Target, a 3'-5' exoribonuclease Rv2179c-like domain-containing protein from Parasutterella (possibly one domain of it): MLSDYKNSVHIVIDIETLGTRPGCPILSIGAVKMYNGILEWQQEFFASLGSNARLGLNEIGVETLRWWEEKHPEQFRRLQANSENRELSDALEDLNQFCNPIVQKTAPHYFWSKHPHFDFPILEAAYEAIGKPPPWKYWQIRDIATLEDKLFTTREPELNNHDALLDAINETNVLIDAVWGDKK

Starting design, a 72-residue minibinder: SPAELLAGAKTDEERVEVGIQIVVDRLRAAGVSEEELKEYAAQAREQADKWLKDKDRQAVKFDYFLEYIARR

Structure prediction before any mutation:
Amino acid sequence: MLSDYKNSVHIVIDIETLGTRPGCPILSIGAVKMYNGILEWQQEFFASLGSNARLGLNEIGVETLRWWEEKHPEQFRRLQANSENRELSDALEDLNQFCNPIVQKTAPHYFWSKHPHFDFPILEAAYEAIGKPPPWKYWQIRDIATLEDKLFTTREPELNNHDALLDAINETNVLIDAVWGDKK
Amino acid sequence: SPAELLAGAKTDEERVEVGIQIVVDRLRAAGVSEEELKEYAAQAREQADKWLKDKDRQAVKFDYFLEYIARR
């Protein structure tokens, strides 16, 4: 049951993209790492890619581009103009290093996102493009949206902020509350 | 309480040490071995030193960590 997650390593990932299909550009990656409800000191990862998110570029989603321009134009501008934007290969290699646990290295590992059928195929296409394996296996993937079911929490679902790190943090709090939180 | 321990620290370096010790104590209670705790603490101090030198990103991570520790 949910208590089976208590002795496990958890990594929660969120991405911001310029499309919805594998091969689309990844604008940023946010992730949080923890063991057994306890955030390790280095508990967060953020990589901004912006204009460096090149994967073959034919998978840019016109509707996603319009959505950014219409709904969050200033946030979109900041993502693309970020002076700390990184090359895809460097960002993904650092994500692999981040996903290695510091403690309990042989414990079960789980990789979470909200709606992982979006995040993980896009990330996997990016890993394939740089010739590196992702740090997860398919059976380790879990969905934060399942934990937002009222069977597991009294907490209202967090709104999407369209910021990869903030959203990964909020999703991690959903996970912590569902597994280690006070339930009535 | 974690909030009280963190409030008692006078420098960011002291707050790092308090935060690491709080996490170490929680990991020990969760059954993590002393060998792994020593490795964790050493890596956490090394990483925190890097974060303290990079004010643009480390302020956000530092504030988030302190808020989490104080709340839990």

The site centred on the target loop around Ile38, Leu39 and Trp41, flanked by the Ile102–Lys105 loop and a helix bearing Ile169, Ile176 and Asp177. Binder helices 2, 3 and 4 surrounded Trp41 with aliphatic and aromatic side chains. All structures and binding effects described here were computed, not measured.

The first variant, p.Tyr64Pro + p.Arg72Lys, was a poorer predicted binder than the start. In binder helix 4, Tyr64 had rested on target Ile169 and Arg72 had formed a salt bridge with target Asp177. No reliable complex was obtained. Proline may have disrupted the helix, though the two mutations were not separated.

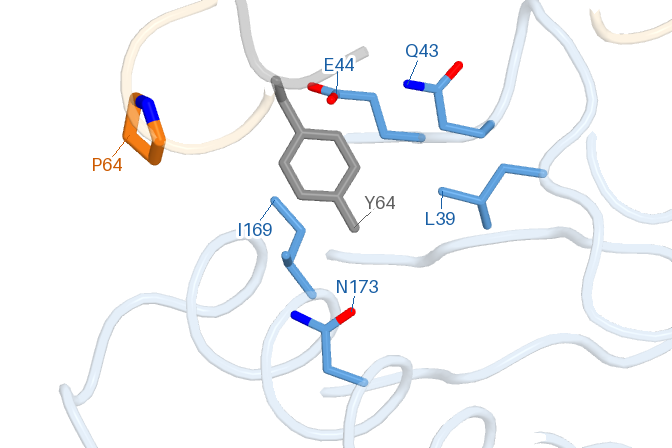
Overlay of p.Tyr64Pro near target Leu39, Glu44 and Ile169, with the old side chain gray, the new one orange and target residues blue. Only one of the repeated predictions is pictured each time, with dashes for its possible hydrogen bonds; the text follows the consensus of the predictions, so the two can differ.

With p.Val23Met, predicted binding was weaker. Binder Val23, in helix 2, had only grazed target Ile38 and Leu39, and the methionine variant could not be placed with confidence. There may have been too little room beside the loop for a longer side chain.

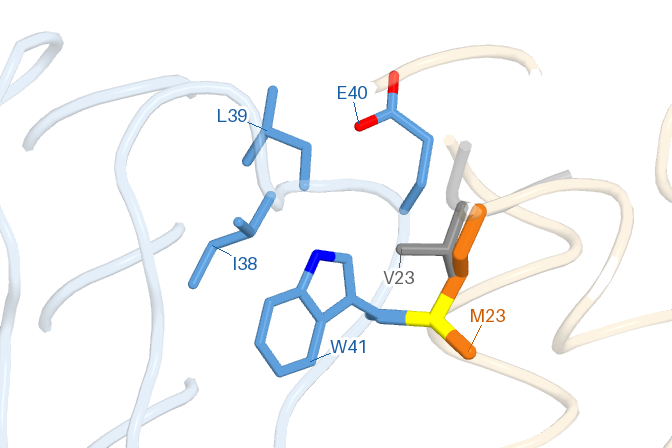
Close-up of p.Val23Met with target Ile38, Leu39, Glu40 and Trp41.

The combination p.Ile20Trp + p.Gly31His + p.Tyr68Ser was predicted to diminish binding. Binder Ile20 had lain against target Trp41, Gly31 near target Gln104, and Tyr68 against target Leu39 and Ile176. The new binding mode was uncertain, so crowding at position 20 and loss of the ring at 68 remained only possible causes.

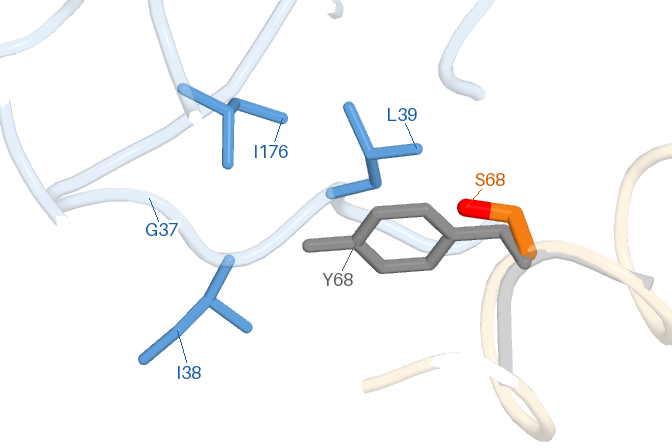
Overlay of p.Tyr68Ser beside target Gly37, Ile38, Leu39 and Ile176.

For p.Val23Thr + p.Gln47Asn + p.Lys61His, predicted affinity increased greatly, and this variant became the running best. In binder helix 4, Lys61 had scarcely reached target Glu44, whereas His61 nestled among target Phe46, Asp163, Leu165 and Leu166 and hydrogen-bonded to Asp163. In helix 3, Asn47 replaced packing against target Gln42 with a hydrogen bond to its backbone, while binder Thr23 touched the loop only lightly. The new contacts at 47 and 61 plausibly helped, but no mutation was tested alone.

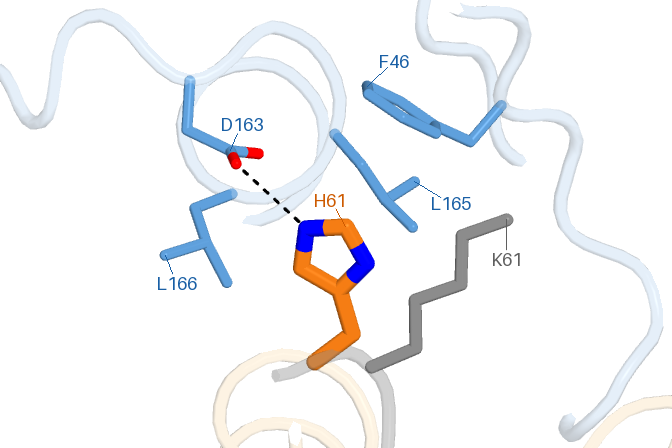
Overlay of p.Lys61His with target Phe46, Asp163, Leu165 and Leu166.

Introducing p.Val32Tyr made predicted binding much weaker than that of the running best. Val32, in the binder loop between helices 2 and 3, had fitted against target Tyr35 and Val103. The variant had no dependable placement, perhaps because an aromatic ring was too large for that spot.

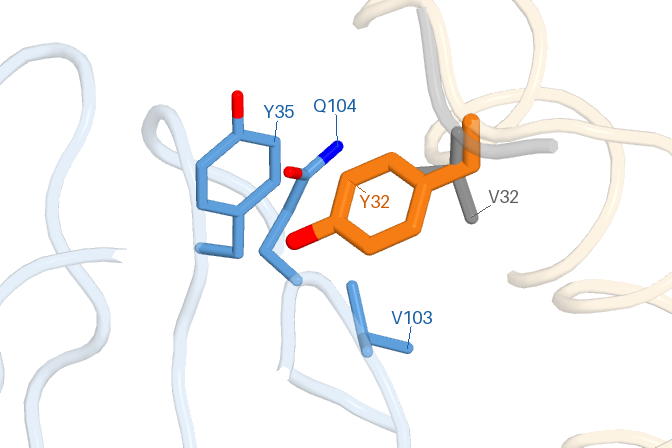
Overlay of p.Val32Tyr near target Tyr35, Val103 and Gln104.

The p.Leu27Gly variant was far inferior by the score. Binder Leu27, in helix 2, had covered target Ile38 and Val103, while glycine hardly met Ile38. Binder Val32 also lost its contact with target Tyr35. Removing the side chain probably hollowed out this hydrophobic cluster and may have loosened the helix.

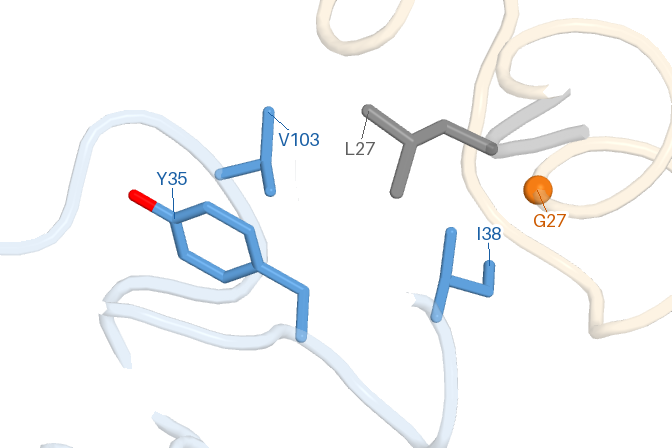
Close-up of p.Leu27Gly with target Tyr35, Ile38 and Val103.

After p.Arg72Ala, predicted binding was about the same, and the running best was retained. The binder's last residue gave up a hydrogen bond to target Asn173 and a salt bridge to Asp177, and alanine made no lasting contact. These terminal polar interactions apparently contributed little.

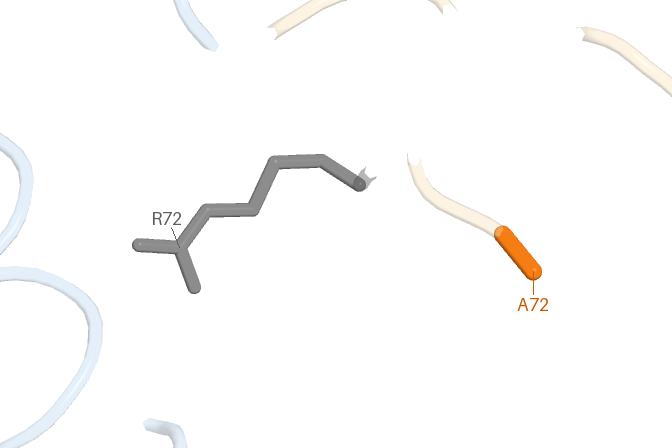
Overlay of p.Arg72Ala, with no target residue close enough to draw.

Combining p.Tyr40Phe + p.Gln43Lys + p.Phe62Tyr left predicted affinity essentially unchanged, and the mutations were not kept. Lacking the hydroxyl, binder Phe40 lost the hydrogen bond to the backbone of target Trp41, but it stayed against target Glu40 and Gln43 and gained Val103. Binder Lys43 preserved the packing on target Gln43 and Ile102, while binder Tyr62 only brushed Trp41. Gains and losses may have cancelled.

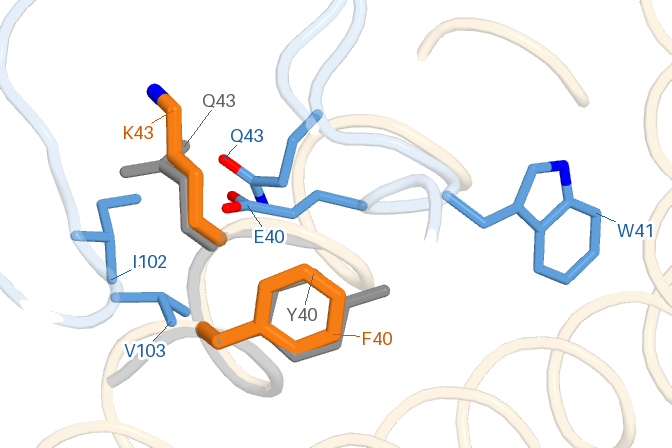
Close-up of p.Tyr40Phe + p.Gln43Lys with target Glu40, Trp41, Gln43, Ile102 and Val103.

The mutation p.Glu36Asp was predicted to boost binding and was carried forward. In binder helix 3, Glu36 had touched target Val103 and hydrogen-bonded to the backbones of Gln104 and Lys105. Asp36 kept the Val103 and Gln104 interactions and engaged Lys105 through a salt bridge instead, suggesting that the shorter acid placed its charge better. Binder Asn47 also gained a hydrogen bond to target Glu44.

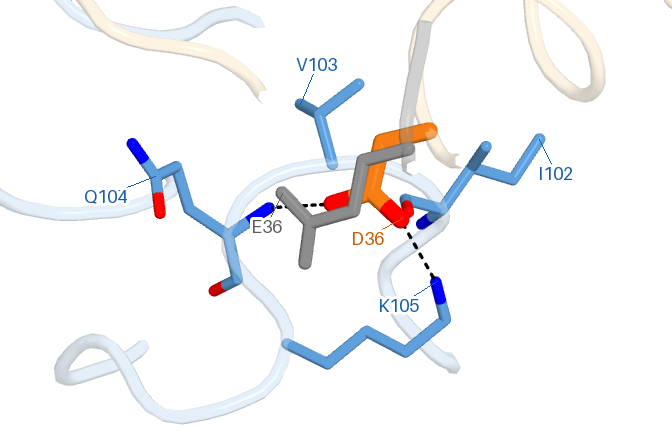
Close-up of p.Glu36Asp with target Ile102, Val103, Gln104 and Lys105.

With p.Tyr40Phe + p.Phe65Tyr, predicted affinity decreased sharply. Binder Phe65 had made a backbone hydrogen bond to target Trp41 and contacted Trp41, Gln42, Glu44, Leu165 and Ile169. Tyr65 retained only the Trp41 packing, and binder position 40 again lost its hydrogen bond. Since Phe40 had been tolerated in another combination, a hydroxyl intruding on the partly hydrophobic surroundings of position 65 was the likelier, though unproven, cause.

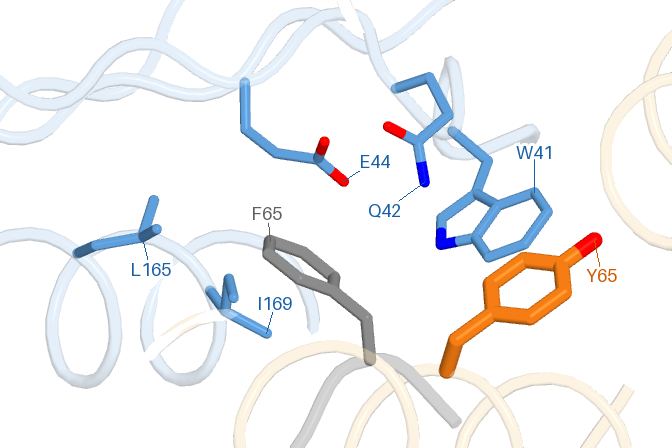
Close-up of p.Phe65Tyr with target Trp41, Gln42, Glu44, Leu165 and Ile169.

The pair p.Ile20Tyr + p.Gln43Glu gave a much poorer predicted binder. Binder Ile20 had packed against target Trp41, which Tyr20 barely reached. Binder Glu43 kept the contact with target Ile102 and added target Gln43. Either the loss of packing on the tryptophan or the new negative charge could have been responsible.

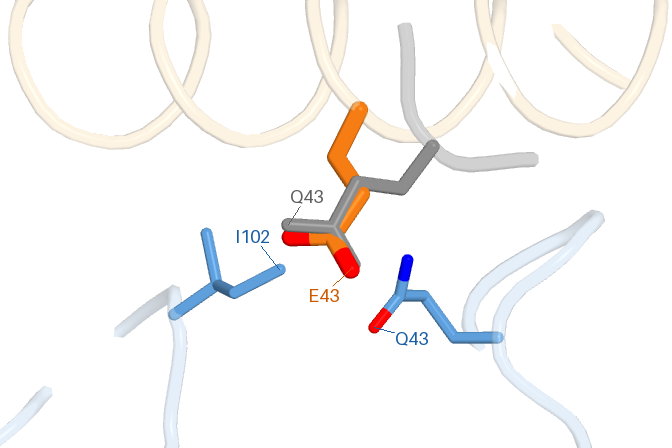
Close-up of p.Gln43Glu with target Gln43 and Ile102.

For p.Ile69Val, predicted binding was weaker. Both side chains reached target Trp41 from binder helix 4, though binder Asn47 lost its hydrogen bond to target Glu44. The smaller valine may have fitted less snugly, but its own contacts did not explain the result.

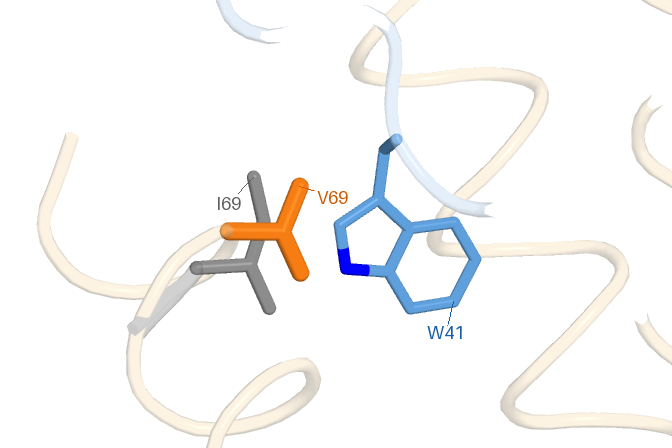
Close-up of p.Ile69Val beside target Trp41.

The variant p.Thr23Phe + p.Tyr68Val was predicted to diminish binding severely. In the running best, binder Thr23 lay against target Trp41, while binder Tyr68 contacted target Leu39 and Ile169 and hydrogen-bonded to Asn173. No trustworthy complex emerged. As in earlier variants, added bulk at 23 or a shortened side chain at 68 may have been to blame.

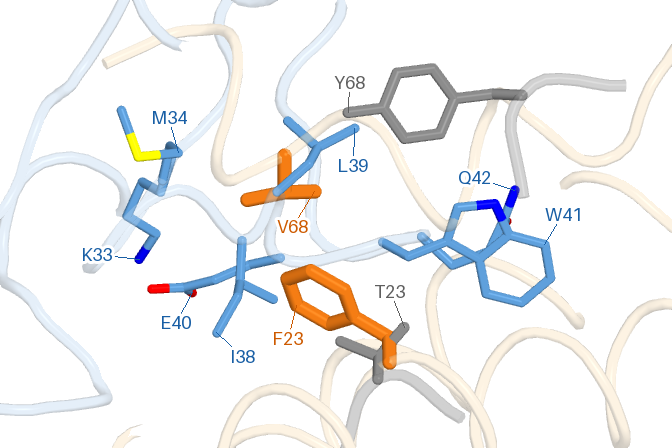
Overlay of p.Thr23Phe + p.Tyr68Val near target Ile38, Leu39, Glu40 and Trp41.

With p.Leu27Val + p.Asp36Glu + p.Ala48Glu, the design was far inferior by the score. Binder Leu27 had rested on target Tyr35 and Ile38, Asp36 had paired with target Lys105, and Ala48 had sat against target Gln42. The variant's position on the target was unresolved. Glu36 undid an earlier gain but had been compatible with a defined complex, so the other mutations probably contributed.

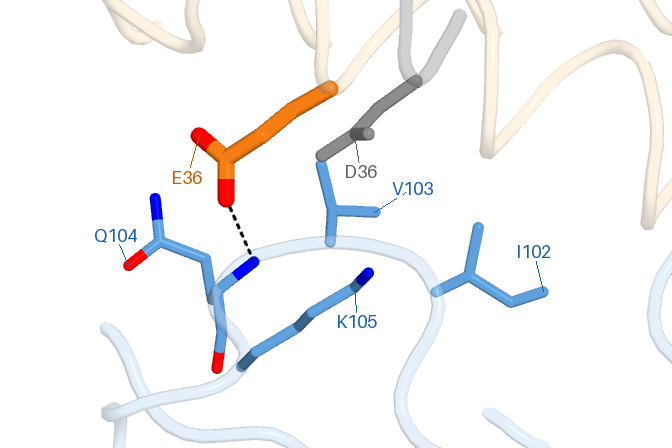
Close-up of p.Asp36Glu with target Ile102, Val103, Gln104 and Lys105.

After p.Thr23Val + p.Asn47Gln + p.Ile69Val, predicted affinity decreased greatly. Binder Thr23 and Ile69 had both touched target Trp41, and binder Asn47 had hydrogen-bonded to target Glu44 and the Gln42 backbone. The complex could no longer be modelled reliably. Val69 alone had cost less, suggesting that Thr23, Asn47 or both mattered.

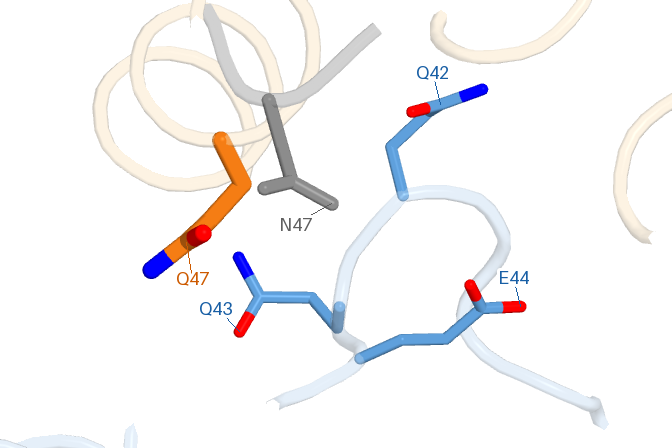
Close-up of p.Asn47Gln with target Gln42, Gln43 and Glu44.

The mutation p.Leu66Ala made no appreciable difference to predicted binding, and the running best stood. Binder Leu66, in helix 4, had touched target Trp41, whereas alanine had no consistent partner. New hydrogen bonds from binder His61 to target Trp41 and Glu44 may have compensated.

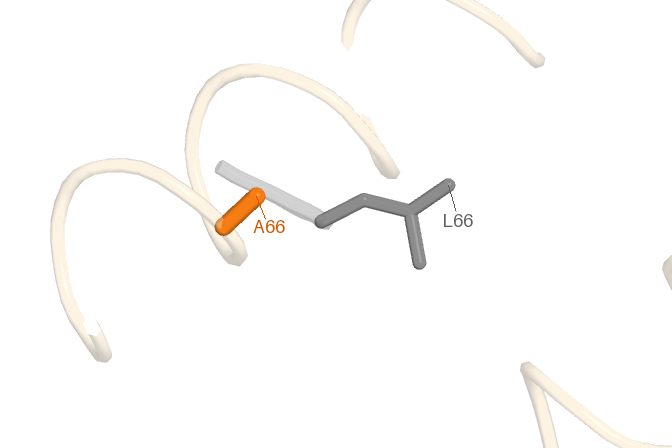
Overlay of p.Leu66Ala, with no target residue near enough to show.

The pair p.His61Arg + p.Leu66Ala gave stronger predicted binding and became the running best. Binder Arg61 left the histidine's patch around target Phe46 and Asp163, forming a salt bridge with target Glu44 and a backbone hydrogen bond to Trp41. Binder Ala66 again lacked a partner, while binder Phe62 and Tyr64 gained packing on that tryptophan. Because p.Leu66Ala alone had been neutral, the arginine probably drove the gain, at least in the presence of Ala66.

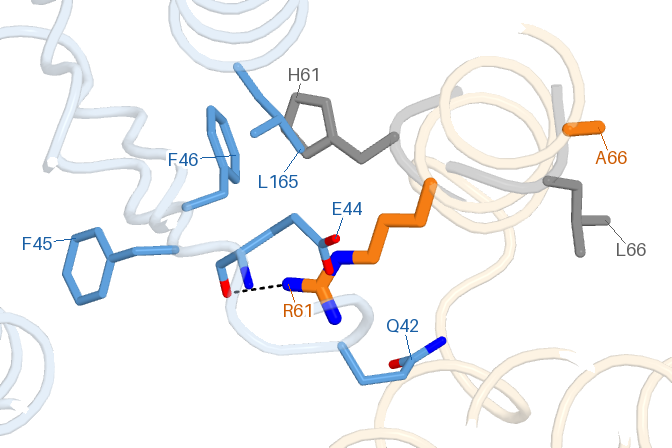
Overlay of p.His61Arg + p.Leu66Ala with target Gln42, Glu44, Phe45, Phe46 and Leu165.

That variant was the best overall and a far better predicted binder than the start, from which it differed by p.Val23Thr + p.Glu36Asp + p.Gln47Asn + p.Lys61Arg + p.Leu66Ala. Its interface was modelled with confidence.

Final design: SPAELLAGAKTDEERVEVGIQITVDRLRAAGVSEEDLKEYAAQARENADKWLKDKDRQAVRFDYFAEYIARR

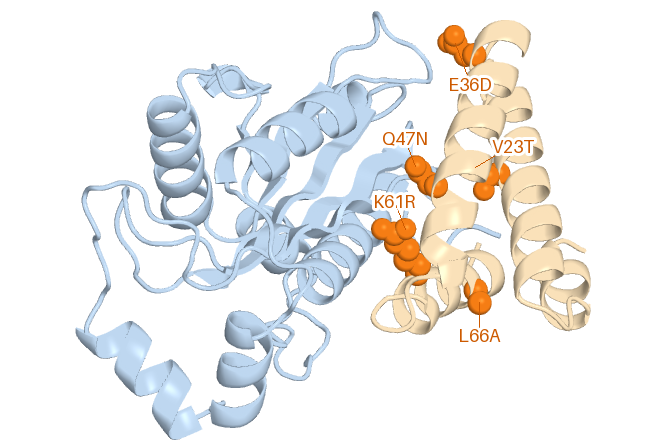
The whole final complex, with the target pale blue, the binder pale orange and side chains that differ from the start as orange spheres.

The predictions favored a hydrophobic cradle around target Trp41, with binder Ile20 and Phe65, and isoleucine rather than valine at 69. They also favored binder Leu27 and the compact Val32 against the patch of target Tyr35, Ile38 and Val103. Binder Tyr68 lay over target Leu39, and both combinations that replaced it fared worse.

Around this core, the preferred polar residues were Asp36 facing target Lys105, Arg61 facing target Glu44 and, on evidence from combinations only, a small Thr23 together with Asn47 at the backbone of target Gln42. The side chains of binder Leu66 and Arg72 each appeared dispensable.

The predictions argued against bulk at binder positions 23 and 32 and glycine at 27. Less certainly, because these came with other mutations, they disfavored aromatics at 20, glutamate at 48, proline at 64 and tyrosine at 65.